The target is a bacterial acyl carrier protein, a small, acidic, helical protein that ferries growing acyl chains between enzymes. Our binder is a nanobody.

Target sequence: MSRDEILAKVRDILVDQLGVDANAVTLEASFQDDLNADSLDLVELIMELEDQFGVKITDEEAQTLSTVGAAVDFIAARV

Starting nanobody: EVQLVESGGGLVQPGGSLRLSCAASDYISSFYAMGWYRQAPGKGREFVAAISWRDVTAYADSVKGRFTISRDNSKNTVYLQMNSLRAEDTAVYYCAARRRGSQEYKYWGQGTQVTVSS

Computed backbone of the complex, before any changes:
């Protein structure tokens, strides 16, 4: 999948789970600071990314995924 | 109309335990997350604990290791087991719920008073 296709799917997940504005989901957006995800949301998001993209994300790896762009890059390296 | 009703509050000694219950009028499995917030006199409402539809849990740092959130879908109830209670835990405890596609907890109970005092 291209980086743009991954971003589009990640955006759809965030809008569906959190109800965020799609325009707020930029590569620079922080899940916590910009998209207002709490700690429960972050764990749920990681689980949804694993399910939708068929990837495994360790707890250590999840800690590095603070922005949308970091998540997209992580997935792109593994799909 | 969704209604949440808390129970189990009361007066307890420091170091004691209480178990709060939140009964829902709708299936709790239909919510994305349910949780507990508390409000002490003169303070804002503070997050305590939450549990998701997949049983993912989250806790405020101030209660980690002492409080445990759980749910029982067959009883339509969410629980908060509170151990090692401290005076600082004194507050009105509110059950709250949110649906998928919203970051906002839109459904709230009336609250139950927890008082930790000798």
């Amino acid at each position: 999948m291209s980086r743009d296709e991954i971003l589009a799917k990640v955006r759809d997940i965030l809008v569906d789970q959190l109800g965020v504005d799609a325009n707020a989901v930029t590569l620079e957006a922080s899940f916590q600071d910009d998209l207002n995800a709490d700690s429960l949301d972050l764990v749920e998001l990681i689980m949804e990314l694993e399910d939708q993209f068929g990837v495994k994300i360790t707890d250590e790896e999840a800690q590095t995924l603070s922005t949308v762009g970091a998540a997209v890059d992580f997935i792109a390296a593994r799909v | 109309e969704v209604q949440l009703v808390e129970s189990g509050g009361g007066l307890v000694q420091p170091g004691g335990s209480l178990r709060l219950s939140c009964a829902a009028s709708d299936y709790i499995s239909s919510f994305y997350a349910m949780g507990w917030y508390r409000q002490a006199p003169g303070k804002g409402r503070e997050f305590v604990a939450a549990i998701s539809w997949r049983d993912v849990t989250a806790y405020a740092d101030s209660v980690k290791g002492r409080f445990t959130i759980s749910r029982d879908n067959s009883k339509n109830t969410v629980y908060l087991q509170m151990n090692s209670l401290r005076a600082e835990d004194t507050a009105v405890y509110y059950c709250a719920a949110r649906r998928r596609g919203s970051q906002e907890y839109k459904y709230w109970g009336q609250g139950t008073q927890v008082t930790v005092s000798s």

The site spans target residues V15 to V20 and much of L35 to D51, where acidic side chains surround the hydrophobic L40, V43 and M47. Numbering runs sequentially along each chain, without an antibody scheme. Every structure and binding outcome here comes from computation rather than experiment.

At the start, the binder's CDR1 offers Y32 to target Q17 and E44. In CDR2, S52 hydrogen-bonds to target E44, R54 forms salt bridges with E44, E48 and D51, and V56 and A58 cover the hydrophobic patch. In CDR3, R98 pairs with target D38 and D41, R100 pairs with D16, and G101 and Q103 hydrogen-bond to the target's backbone. Each mutant is made from, and compared with, the best nanobody so far, our working design.

Could R100N give the binder a tighter hold on the target? Result: No, a far looser hold is predicted. This CDR3 arginine lies against target D16 and pairs with its charge. Asparagine is shorter and neutral, and may offer too little in exchange, though the mutant cannot be placed reliably enough to check.

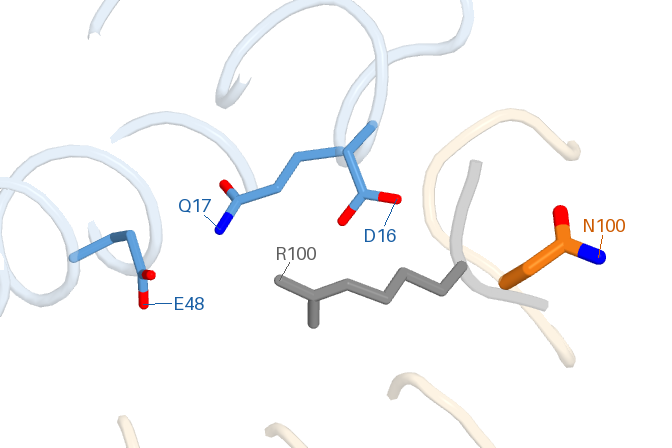
R100N near target D16, Q17 and E48, with the old side chain gray, the new one orange and the target's residues blue. Only one of the repeated predictions is pictured each time, with dashes for its possible hydrogen bonds; the text goes by what most predictions agree on, which may be fewer bonds.

What happens to binding of the target when the binder carries A58D? Result: Predicted binding improves, and the replacement enters the working design. Alanine rests on target L40, whereas aspartate only grazes S39 and L40. Nearby, binder R54 gains packing against target E44, while V56 loses M47. These shifts do not clearly explain why an acidic target should favor another acid.

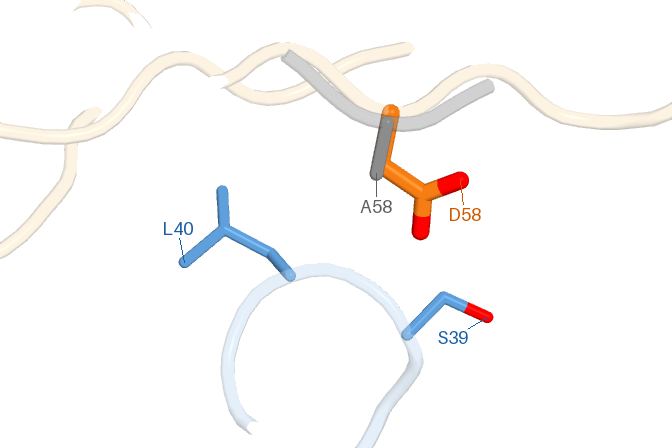
A58D beside target S39 and L40.

What's V56W likely to do to binding? Result: Likely diminish it greatly, by the prediction. Binder V56 now nestles against target L40, V43 and E44. Tryptophan is also hydrophobic, but no dependable complex emerges, perhaps because its fused rings need too much room.

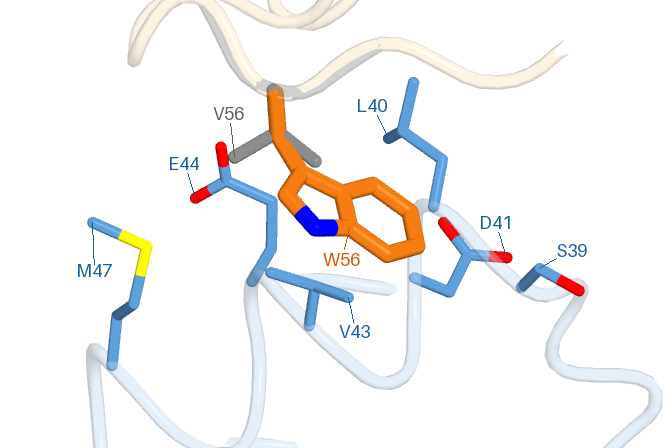
V56W overlaid on the earlier pose, near target L40, V43, E44 and M47.

Could A50R with R100T tighten the binder's hold? Result: No, the modelled hold is much looser. In CDR2, a small alanine skimming target L40 becomes long and charged, while threonine in CDR3 cannot keep the salt bridge to target D16. The new contacts are uncertain, and either replacement could be responsible.

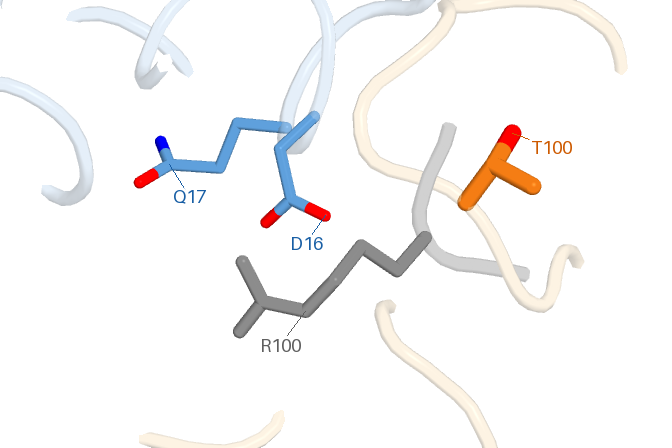
R100T overlaid on the earlier pose, near target D16 and Q17.

What happens when the binder carries S52Y and S102A? Result: Predicted binding deteriorates sharply, leaving no trustworthy arrangement. Binder S52 sits against target L40 and hydrogen-bonds to E44, while S102 merely brushes Q17 to G19. Crowding by tyrosine is a plausible cause, but the pair does not isolate it.

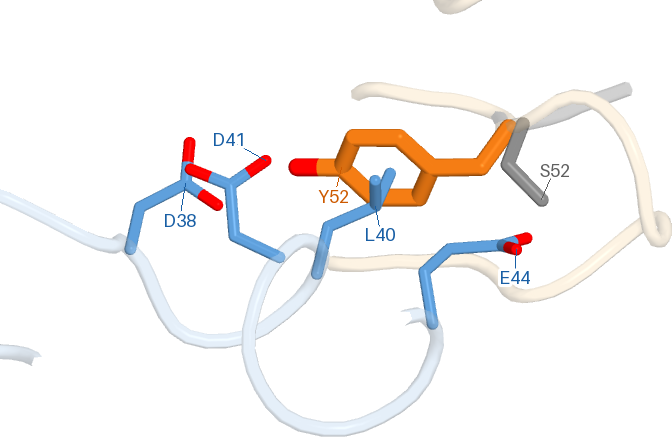
S52Y overlaid on the earlier pose, near target D38, L40, D41 and E44.

What's A33P likely to do to binding? Result: Likely diminish it, with a large computed loss. This CDR1 alanine hardly reaches target L40, so direct contact explains little, and the proline's placement is unclear. Its ring restricts the backbone and removes an amide hydrogen, which may disturb the local fold.

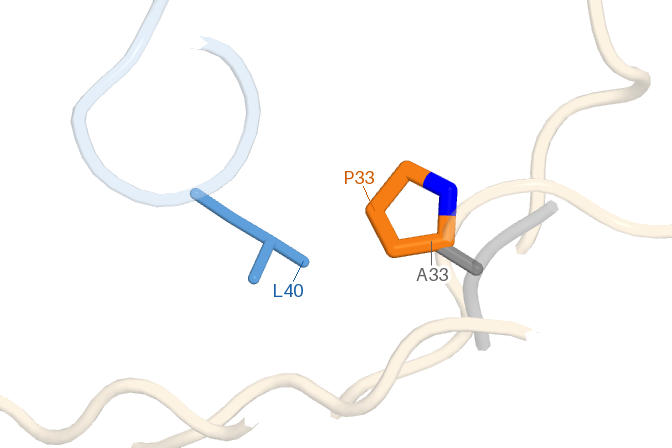
A33P beside target L40.

Could R100W give the working design a tighter hold? Result: No, a far looser one is predicted. Binder R100 leans on target D16 and Q17 and forms a salt bridge with D16. Tryptophan trades that charge for a broad ring, which apparently finds no settled place in this design.

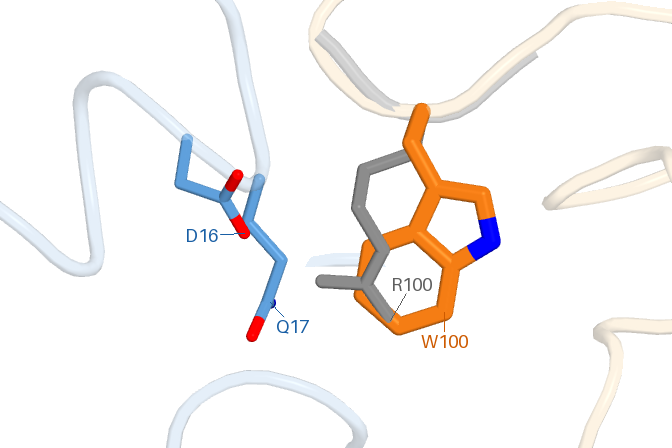
R100W overlaid on the earlier pose, near target D16 and Q17.

What happens to binding with G101E? Result: It deteriorates greatly in the model, and the docking becomes uncertain. This CDR3 glycine makes backbone-to-backbone hydrogen bonds with target D16 and Q17. Glutamate may obstruct that close approach while bringing negative charge toward D16.

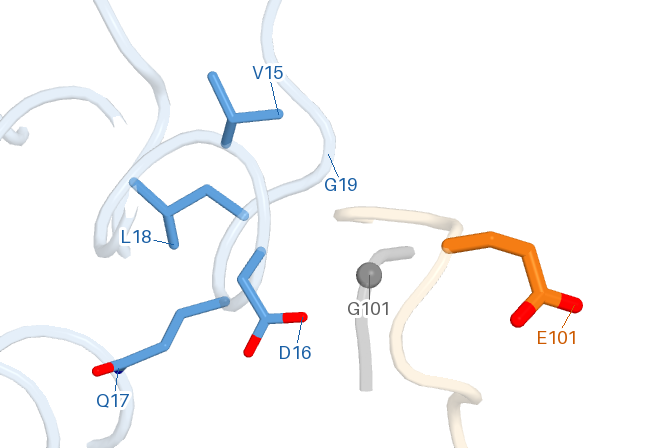
G101E alongside target V15 to G19.

What's Y32H likely to do to binding? Result: Likely diminish it, according to the computation. In the working design, binder Y32 rests against target E44. Histidine's smaller ring may cover that surface less well, although its own contacts are unresolved.

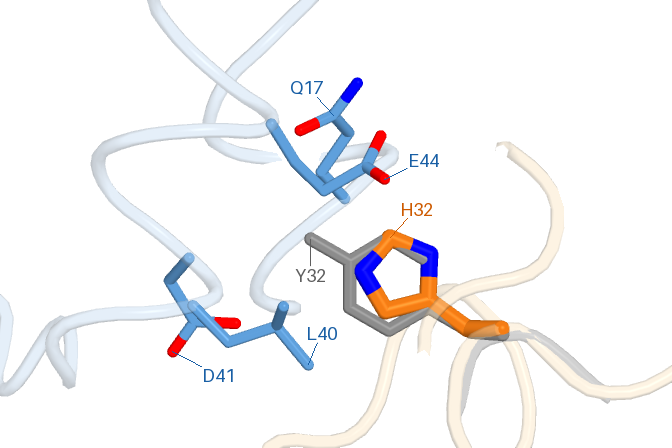
Y32H near target Q17, L40, D41 and E44.

Could Y32T tighten the hold? Result: No, the predicted hold is far looser, with no reliable binding geometry. Threonine removes the ring that meets target E44 altogether. Since this costs more than histidine does, a flat aromatic side chain seems useful here.

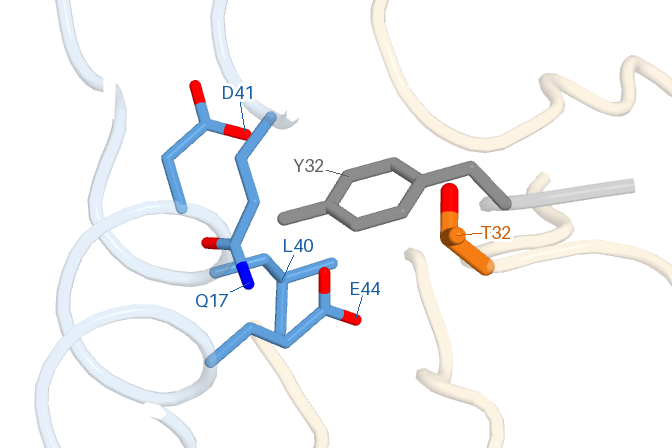
Y32T near target Q17, L40, D41 and E44.

What happens when the binder carries R100D? Result: Computed binding deteriorates steeply. The positive partner of target D16 becomes a short, negative side chain. Repulsion and lost packing against D16 and Q17 are reasonable suspects, though there is no firm structure to confirm them.

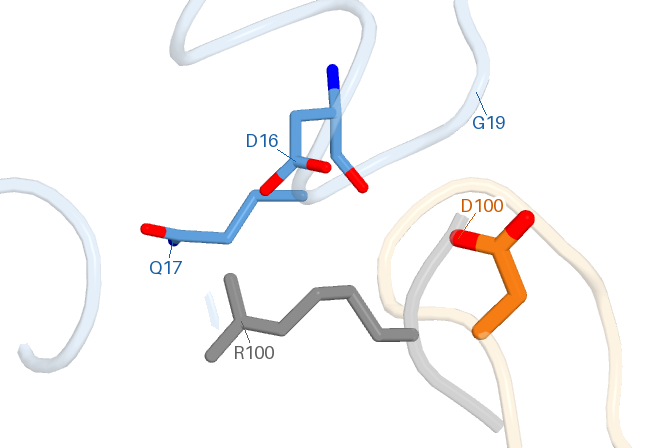
R100D overlaid on the earlier pose, near target D16, Q17 and G19.

What are R54K and D58Y together likely to do? Result: Likely diminish binding heavily, with no convincing complex predicted. Binder R54 lies along target E44 and M47 and bridges to E44, E48 and D51. Lysine keeps the charge but lacks arginine's broad fan of hydrogen-bond donors, while tyrosine adds bulk near target S39 and L40. Either could matter.

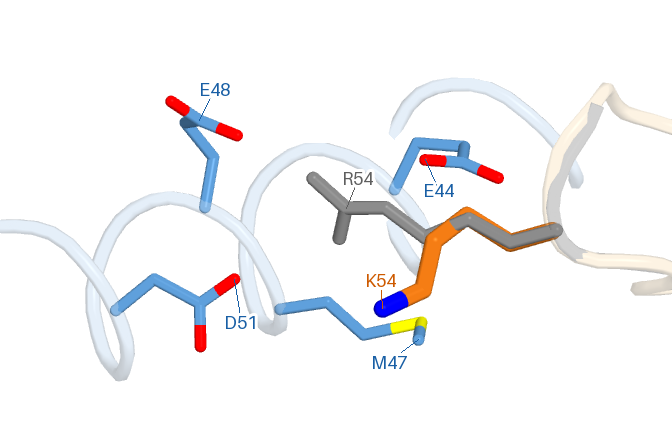
R54K overlaid on the earlier pose, near target E44, M47, E48 and D51.

Could A50L with G101W give a tighter hold? Result: No, a much looser hold is expected. Both enlarge tiny binder residues, one at the edge of target L40 and one bonded to the backbone of D16 and Q17. Crowding at either spot could explain why the mutant finds no clear seat.

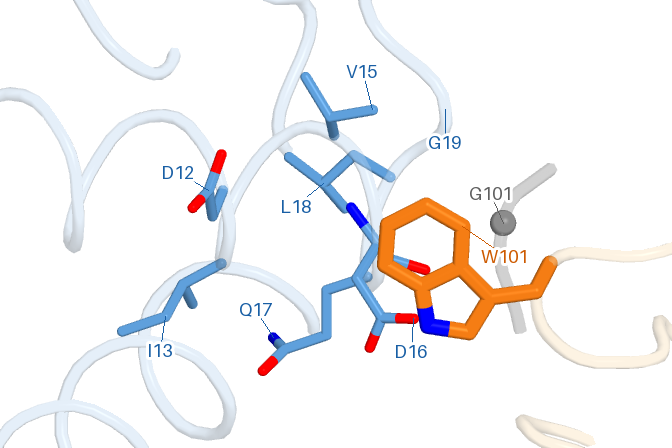
G101W overlaid on the earlier pose, near target V15 to G19.

What happens to binding with A50I alone? Result: Predicted binding deteriorates badly, and the new contacts cannot be assigned. Alanine makes only glancing contact with target L40, yet branched isoleucine is no help. Every larger residue tried here accompanies a loss, suggesting limited space.

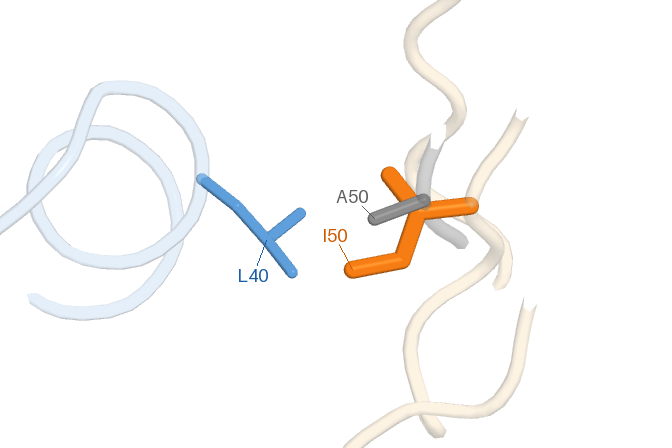
A50I beside target L40.

What are Y32I and R54K likely to do? Result: Likely diminish binding greatly, says the model, which cannot position the mutant securely. The binder loses its tyrosine ring against target E44 and its arginine spanning E44, E48 and D51. R54K never appears alone, so its share of the loss is unknown.

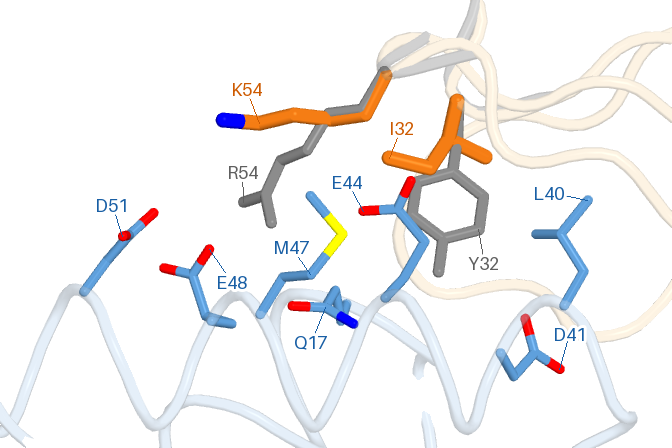
R54K and Y32I overlaid on the earlier pose, near target Q17, E44, E48 and D51.

What happens when the binder carries S30D and V56F? Result: Predicted binding improves, and both join A58D in the working design. Position 30 in CDR1 has no steady target contact before or after. Where valine meets target L40, V43 and E44, phenylalanine meets V43, E44 and M47, and binder W53 gains packing on E44. A single ring may fit this helix better than tryptophan's two, but we cannot separate its effect from that of S30D.

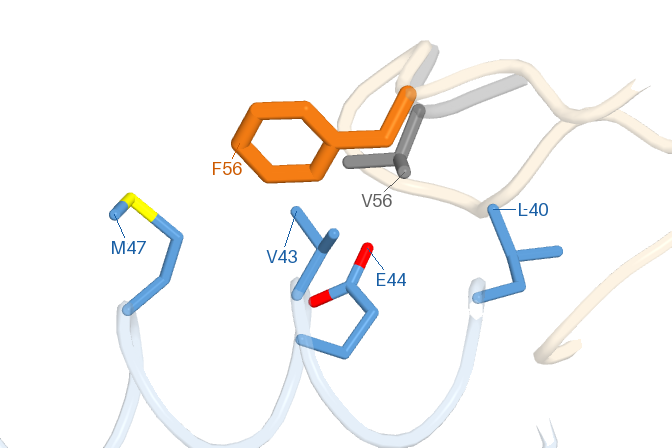
V56F near target L40, V43, E44 and M47.

Could Y32N with S52P tighten the hold? Result: No, the computed hold is far looser, and the orientation doubtful. Binder Y32 now touches target Q17 and E44 and hydrogen-bonds to Q17, while S52 touches L40 and hydrogen-bonds to E44. Losing the ring, losing the serine hydroxyl or stiffening CDR2 might each contribute.

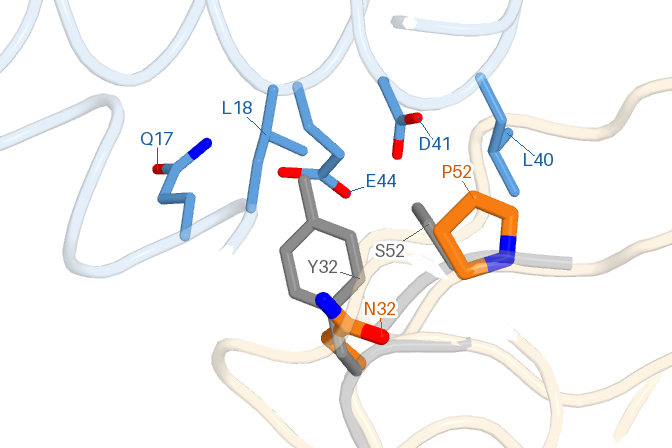
Y32N and S52P overlaid on the earlier pose, near target Q17, L40, D41 and E44.

What's R100W likely to do in the present working design? Result: Likely enhance binding, by the prediction, and it is kept. Tryptophan gives up arginine's packing and salt bridge with target D16 but stays against Q17. Meanwhile, binder Y32 moves its hydrogen bond from target Q17 to D41. The earlier R100W mutant differs only in lacking S30D and V56F, so that pair apparently changes what this position can accept, though the contacts do not show how.

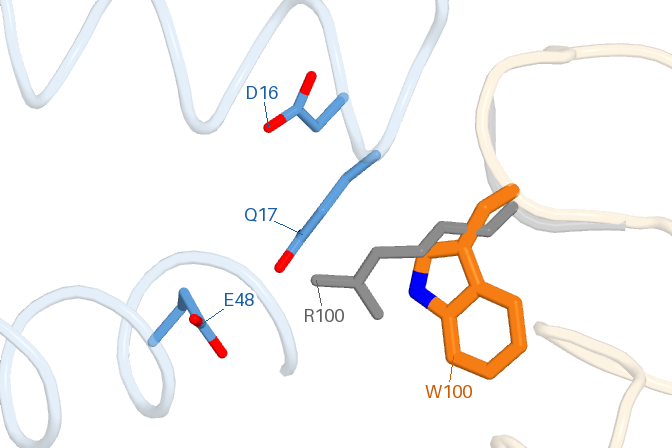
R100W near target D16, Q17 and E48.

The best design overall carries S30D, V56F, A58D and R100W. It is predicted to bind far better than the starting nanobody, with moderate confidence in the modelled interface.

Final nanobody: EVQLVESGGGLVQPGGSLRLSCAASDYISDFYAMGWYRQAPGKGREFVAAISWRDFTDYADSVKGRFTISRDNSKNTVYLQMNSLRAEDTAVYYCAARRWGSQEYKYWGQGTQVTVSS

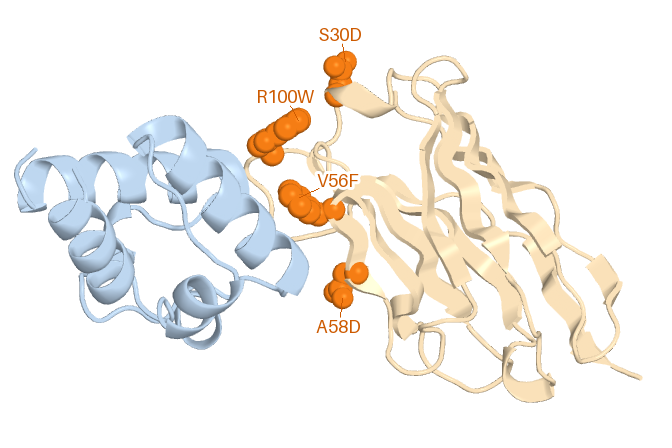
The whole final complex, with the target pale blue, the binder pale orange and the side chains that differ from the start as orange spheres.

So what does this target want from a binder? The predictions favor designs that keep arginines against its acidic clusters, with R54 at target E44, E48 and D51 and R98 at D38 and D41, although neither is tested alone. Around target E44 they favor an aromatic Y32 and a small, hydrogen-bonding S52, joined by W53. The favored design also lays F56 over target V43 and M47 and carries aspartates at 30 and 58, whose roles remain unexplained. In CDR3, G101 and Q103 hold the target's backbone, and position 100 prefers a large side chain against target Q17, either arginine or, with S30D and V56F present, tryptophan.

The predictions discourage bulk at binder positions 50 and 101 and possibly 52, proline at 33, smaller residues at 32, tryptophan at 56 and short polar residues at 100. Each preference belongs to the design in which it is tested, since the same replacement can lower predicted binding in one setting and raise it in another.